Interviewer: What surface does this binder cover?

Designer: A patch made mostly of loops and helices, mixing aromatic and charged side chains, on a TFIIB-type zinc ribbon-containing protein from Actinomycetes. Every structure here, and every gain, loss or tie, is computed rather than measured.

Interviewer: The target sequence is: MRRGTGAGHNGRVDADRSSSRFTDPGVSLYALAEQPIQVVCPSCRDRAEVAPRPTEEPRGRYSTAWPRRLVCGGCGHVRDWPGDATGFASHWGCGLDPFFHLPLWLRADCCGGRTLWAFNQPHLDILAGYVGAHLRERGPVGGQTLVARLPTWLKSASNRAEILRTIDRLRATLASKPA

The starting minibinder, 72 residues long, is: GPNMSQKDLNGPVSMVVAHSEDPRAVRLLKMTARQLYEFFSSPEGRDTLAIIMNDDEIEMFLEDLRELVEAQ

Each round edits the running best. Does P12N/I51L/E57R/D64N enhance binding?

Designer: Binder Pro12 rests on target Tyr62, and Ile51 grazes target Leu29 and Arg149. Binder Glu57 hydrogen-bonds to target Ser28, while Asp64 forms a salt bridge with target Arg61. No, predicted binding falls sharply, and no reliable pose emerges. Losing two acidic partners may be responsible, though this round cannot separate the edits.

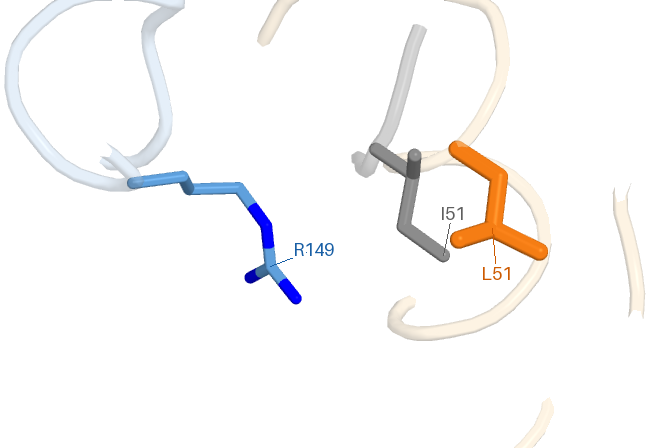
I51L near target Arg149, overlaid on the earlier pose, with the old side chain gray, the new one orange and the target blue. Dashes in these pictures mark polar contacts in a single prediction; the discussion ignores those that don't recur across predictions.

Interviewer: How do you rate N54T?

Designer: Asn54, in a binder loop, hydrogen-bonds to the backbone of target Gly26 and touches target Val141. Harmful, the prediction suggests, with the pose left uncertain. Threonine is shorter and branched, so it may miss the bond that the amide makes.

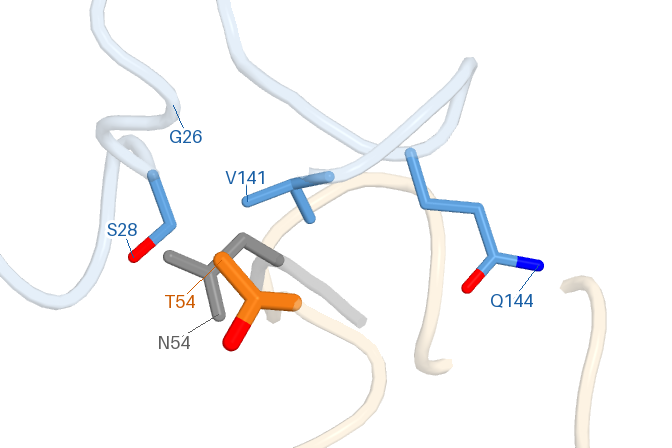
N54T with target Gly26, Ser28, Val141 and Gln144.

Interviewer: What's the verdict on K7R?

Designer: Lys7, in binder helix 1, has no lasting target contact. Neutral: predicted binding is about the same, so the edit is not kept. The arginine forms a salt bridge with target Asp84, and binder Ile52 gains target Leu29, but binder Ala50 loses target Arg149. These changes may cancel.

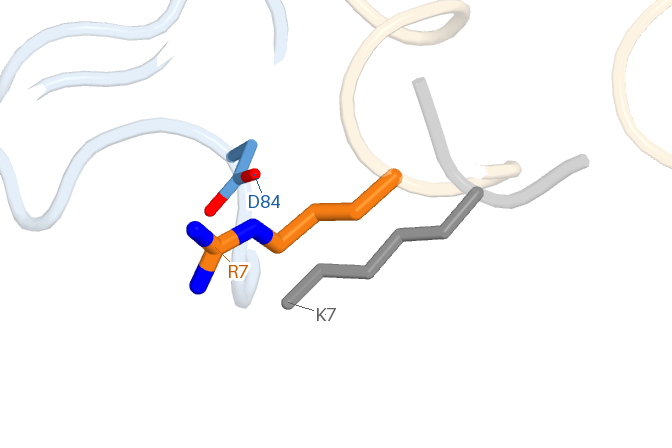
K7R with target Asp84.

Interviewer: Does D55E/D56I/E57R/D64E strengthen binding?

Designer: All sit in binder helix 5. Asp55 lies against target Gly143 and Asp56 brushes target Val141, while Glu57 and Asp64 hold target Ser28 and Arg61. No, modelled binding is far weaker, without a dependable pose. This helix may need particular side-chain lengths as well as charges.

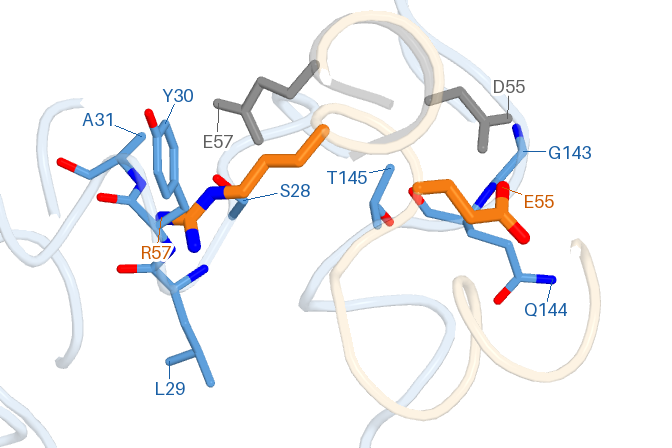
E57R and D55E overlaid on the earlier pose, with target Ser28, Tyr30, Gly143 and Gln144.

Interviewer: How would you rate N10Q/A50M/I51L/D55E?

Designer: Ala50, in binder helix 4, nestles against target Gln144 and Arg149, and Asp55 meets target Gly143. Binder Asn10 only skims target Ala85, and Ile51 is similarly peripheral. Very harmful, by the prediction, and the binder's placement is unclear. Every edit but I51L adds size, so crowding is plausible.

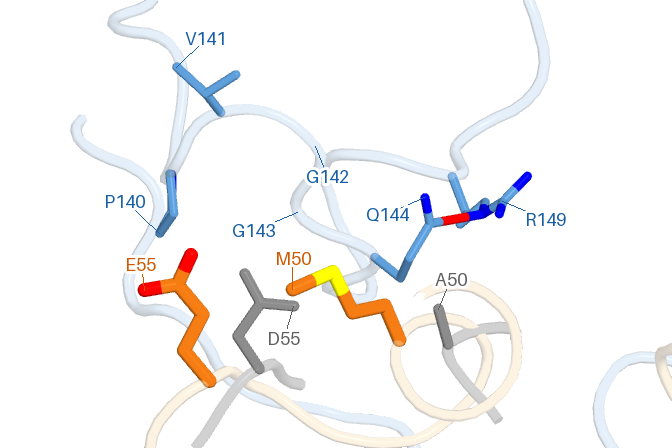
A50M and D55E with target Gly143, Gln144 and Arg149.

Interviewer: And the verdict on H19W/N54L/D55T/E57M?

Designer: Binder His19 lightly touches target Trp92, while Asn54, Asp55 and Glu57 engage target Gly26, Gly143 and Ser28. Unfavourable, with much weaker predicted binding and no trustworthy pose. Leucine and methionine cannot make the side-chain hydrogen bonds they replace, which probably contributes.

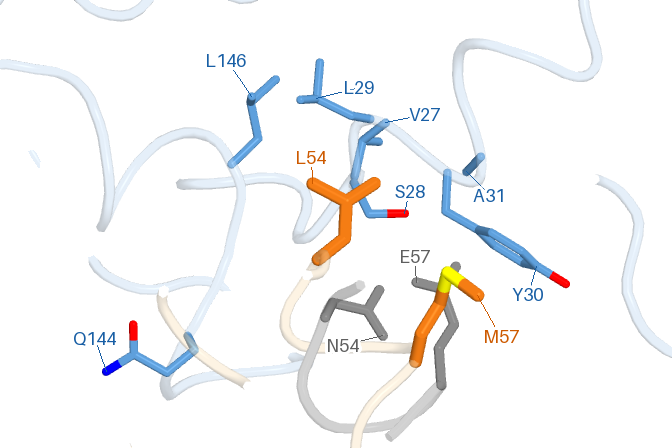
N54L and E57M overlaid on the earlier pose, with target Ser28, Tyr30 and Gln144.

Interviewer: Does E57R alone enhance binding?

Designer: Besides bonding to target Ser28, binder Glu57 leans on target Tyr30. No, it greatly reduces computed binding, leaving the pose unresolved. A longer, positive side chain probably cannot replace the carboxylate as a hydrogen-bond acceptor. This edit could be enough to explain both earlier losses that include it.

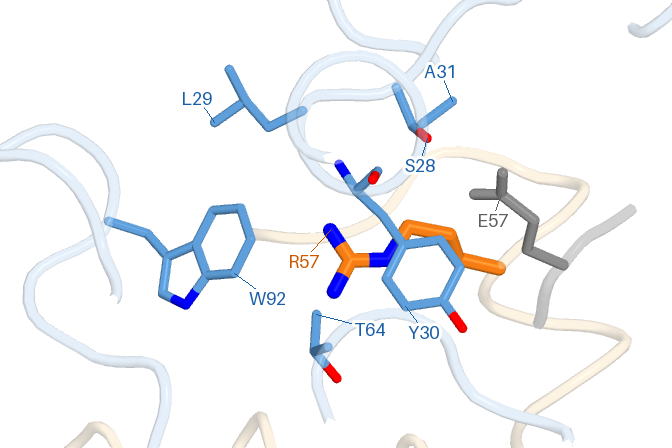
E57R overlaid on the earlier pose, with target Ser28, Tyr30, Thr64 and Trp92.

Interviewer: Rate D55L.

Designer: Binder Asp55 sits against Gly143 in a target loop. Very harmful, most likely: predicted binding drops steeply, with no settled pose. Glycine leaves its polar backbone accessible, which may suit a small polar neighbour better than a greasy one.

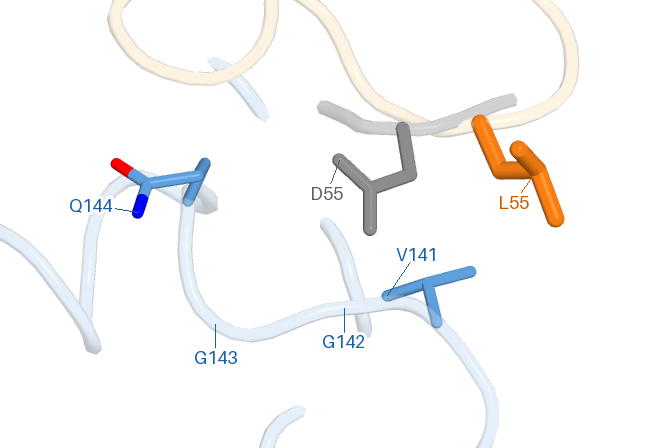
D55L with target Val141, Gly142, Gly143 and Gln144.

Interviewer: What's the verdict on P12G?

Designer: Pro12, in binder helix 1, contacts target Tyr62. Neutral, with expected binding essentially unchanged, so the start remains the running best. Glycine gives up that contact, but binder Asp8 now reaches target Tyr62 and binder Ile52 meets target Leu29, perhaps compensating.

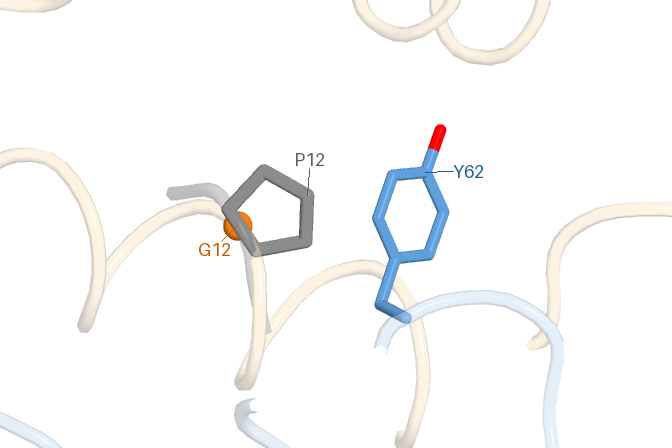
P12G with target Tyr62.

Interviewer: Does N54V/D55N/D56S/D64F improve binding?

Designer: Binder residues 54 to 56 face target Gly26, Val141 and Gly143. Binder Asp64 pairs with target Arg61 and hydrogen-bonds to target Tyr62. No, binding is predicted to be far weaker, and the pose is doubtful. Removing a salt bridge and hydrogen bonds together is a likely cause.

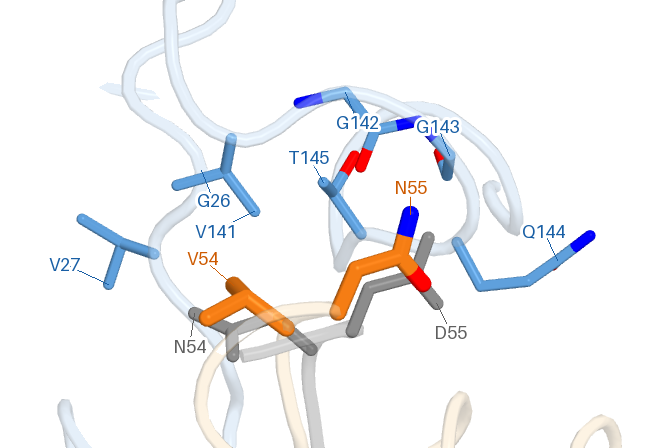
N54V and D55N overlaid on the earlier pose, with target Gly26, Val141 and Gly143.

Interviewer: How do you rate D8Y/A18V/D55H/D56Q?

Designer: Binder Asp8 has no stable partner, Ala18 touches target Ser90, and Asp55 and Asp56 border target Gly143 and Val141. Harmful, according to the prediction, with no firm pose to inspect. Replacing binder Asp55 is one suspect, given D55L.

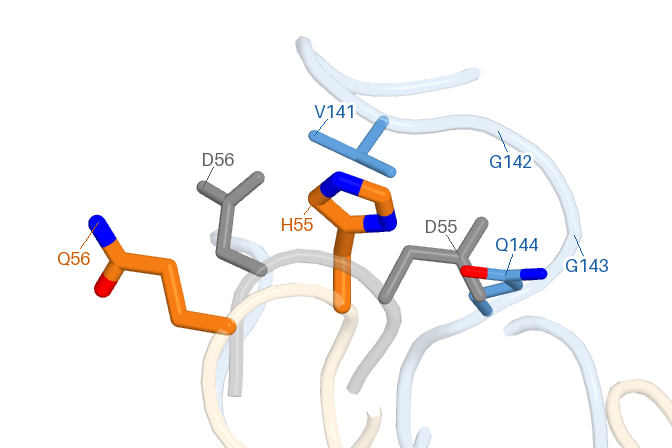
D55H and D56Q with target Val141, Gly142, Gly143 and Gln144.

Interviewer: What's the verdict on G11A/S14A/H19F/M53F?

Designer: In binder helix 1, Gly11 has no regular contact, Ser14 meets target Phe88, and His19 grazes target Trp92. Met53, in the binder loop, rests on target Tyr30. Favourable: predicted binding improves greatly, and this becomes the running best.

The pose shifts. Binder Phe19 settles against target Leu29, Pro98, Trp117 and Phe119, and Phe53 spans target Tyr30 and Tyr62. Binder Ala11 meets target Thr64 and Ala65, and Ala14 meets target Ala85. Elsewhere, binder Leu9 and Met15 gain target Tyr62 and Leu29 respectively, while binder Ile52 and Asn54 lose target Trp92 and Val141. Better burial of hydrophobic surface probably explains the gain, but no single edit can take the credit.

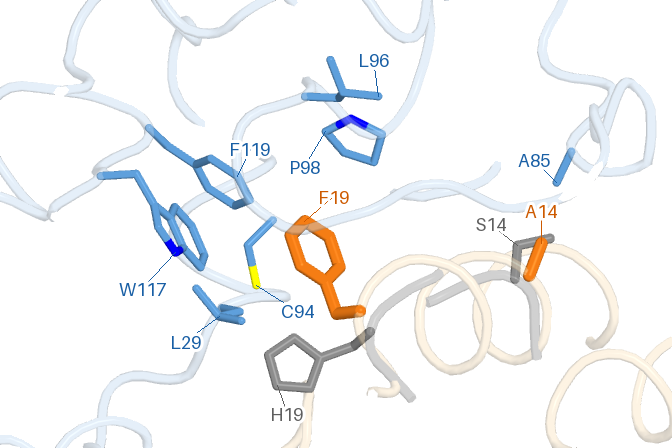
H19F and S14A, with the old binder overlaid on the new pose, near target Leu29, Ala85, Pro98, Trp117 and Phe119.

Interviewer: On that background, does D8S/V17I/F53Y/N54H enhance binding?

Designer: Binder Asp8 brushes target Tyr62, Val17 has no consistent partner, Phe53 touches both target tyrosines, and Asn54 bonds to target Gly26. No, modelled binding is much reduced, and the placement is unreliable. Histidine may disrupt that bond, as threonine may have, or the added tyrosine hydroxyl may fit poorly.

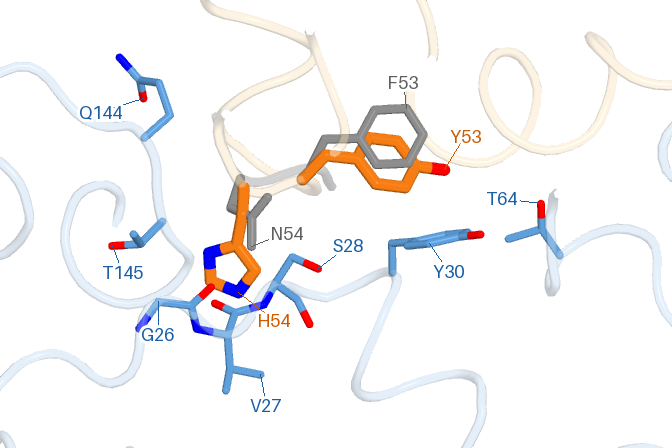
N54H and F53Y overlaid on the earlier pose, with target Gly26, Tyr30 and Thr64.

Interviewer: Rate P12V.

Designer: Binder Pro12 still lies on target Tyr62. Beneficial, most likely: predicted binding improves, and the edit joins the running best. Valine keeps that contact, while binder Asn3, Lys7 and Asp8 gain packing against target Arg61, Gly83 and Tyr62 respectively. Binder Leu9 and Phe53 leave target Tyr62, and binder Ile52 loses a backbone bond to target Leu29. Valine may help by staying hydrophobic while restoring the backbone amide hydrogen that proline lacks. Glycine, neutral on the starting design, offers only the latter.

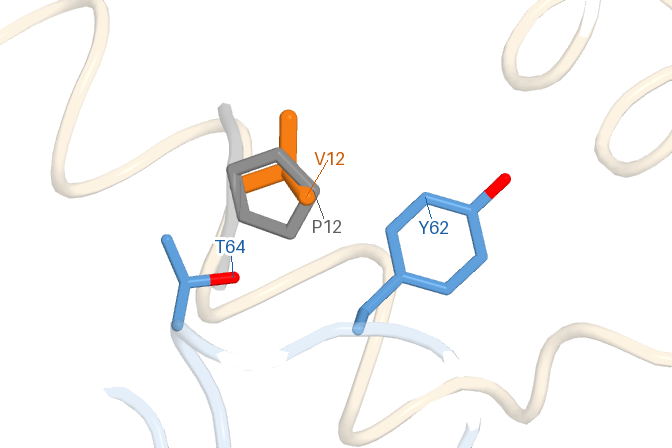
P12V with target Tyr62 and Thr64.

Interviewer: And the verdict on D8F?

Designer: Binder Asp8 now presses against target Tyr62. Unfavourable, with far weaker expected binding and no convincing pose. A bulky ring may crowd that tyrosine, though the contacts don't establish why.

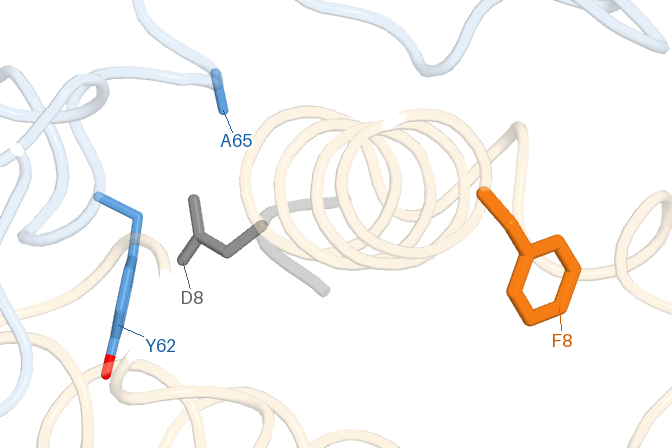
D8F overlaid on the earlier pose, with target Tyr62 and Ala65.

Interviewer: Does I51V enhance binding?

Designer: Ile51, in binder helix 4, only skims target Leu29 and Arg149. No, predicted binding is about the same, and the edit is dropped. Valine makes the same glancing contacts, so the missing carbon probably matters little.

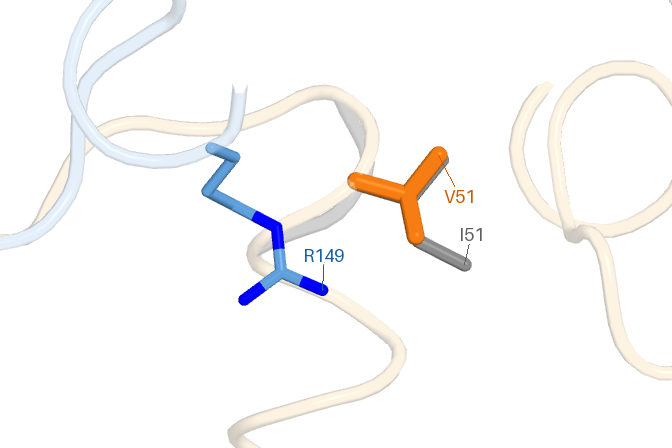
I51V with target Arg149.

Interviewer: Which design is best overall?

Designer: The one carrying G11A/P12V/S14A/H19F/M53F, predicted to bind far better than the start, with a confidently modelled interface.

Its sequence is: GPNMSQKDLNAVVAMVVAFSEDPRAVRLLKMTARQLYEFFSSPEGRDTLAIIFNDDEIEMFLEDLRELVEAQ

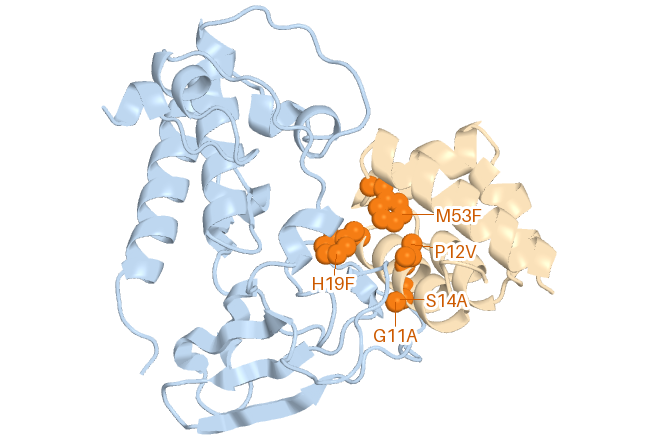
The final complex, with the target pale blue, the binder pale orange and side chains that differ from the start as orange spheres.

Interviewer: What does this target want from a binder?

Designer: The predictions favour hydrophobic packing supported by specific polar contacts. On the binder, that means Phe19 and Met15 against the target patch around Leu29 and Pro98, Phe53 on target Tyr30, and small alanines at 11 and 14, although the phenylalanines and alanines are supported only as a set. Binder Val12, Met60 and Phe61 gather around target Tyr62.

They also favour keeping binder Asn54 and Glu57 for hydrogen bonds to target Gly26 and Ser28, and Asp55 beside the target's Gln144 loop. Binder Asp64 suits target Arg61, though it is never edited alone. Avoid threonine at binder position 54, leucine at 55, arginine at 57 and phenylalanine at 8, since each alone weakens predicted binding.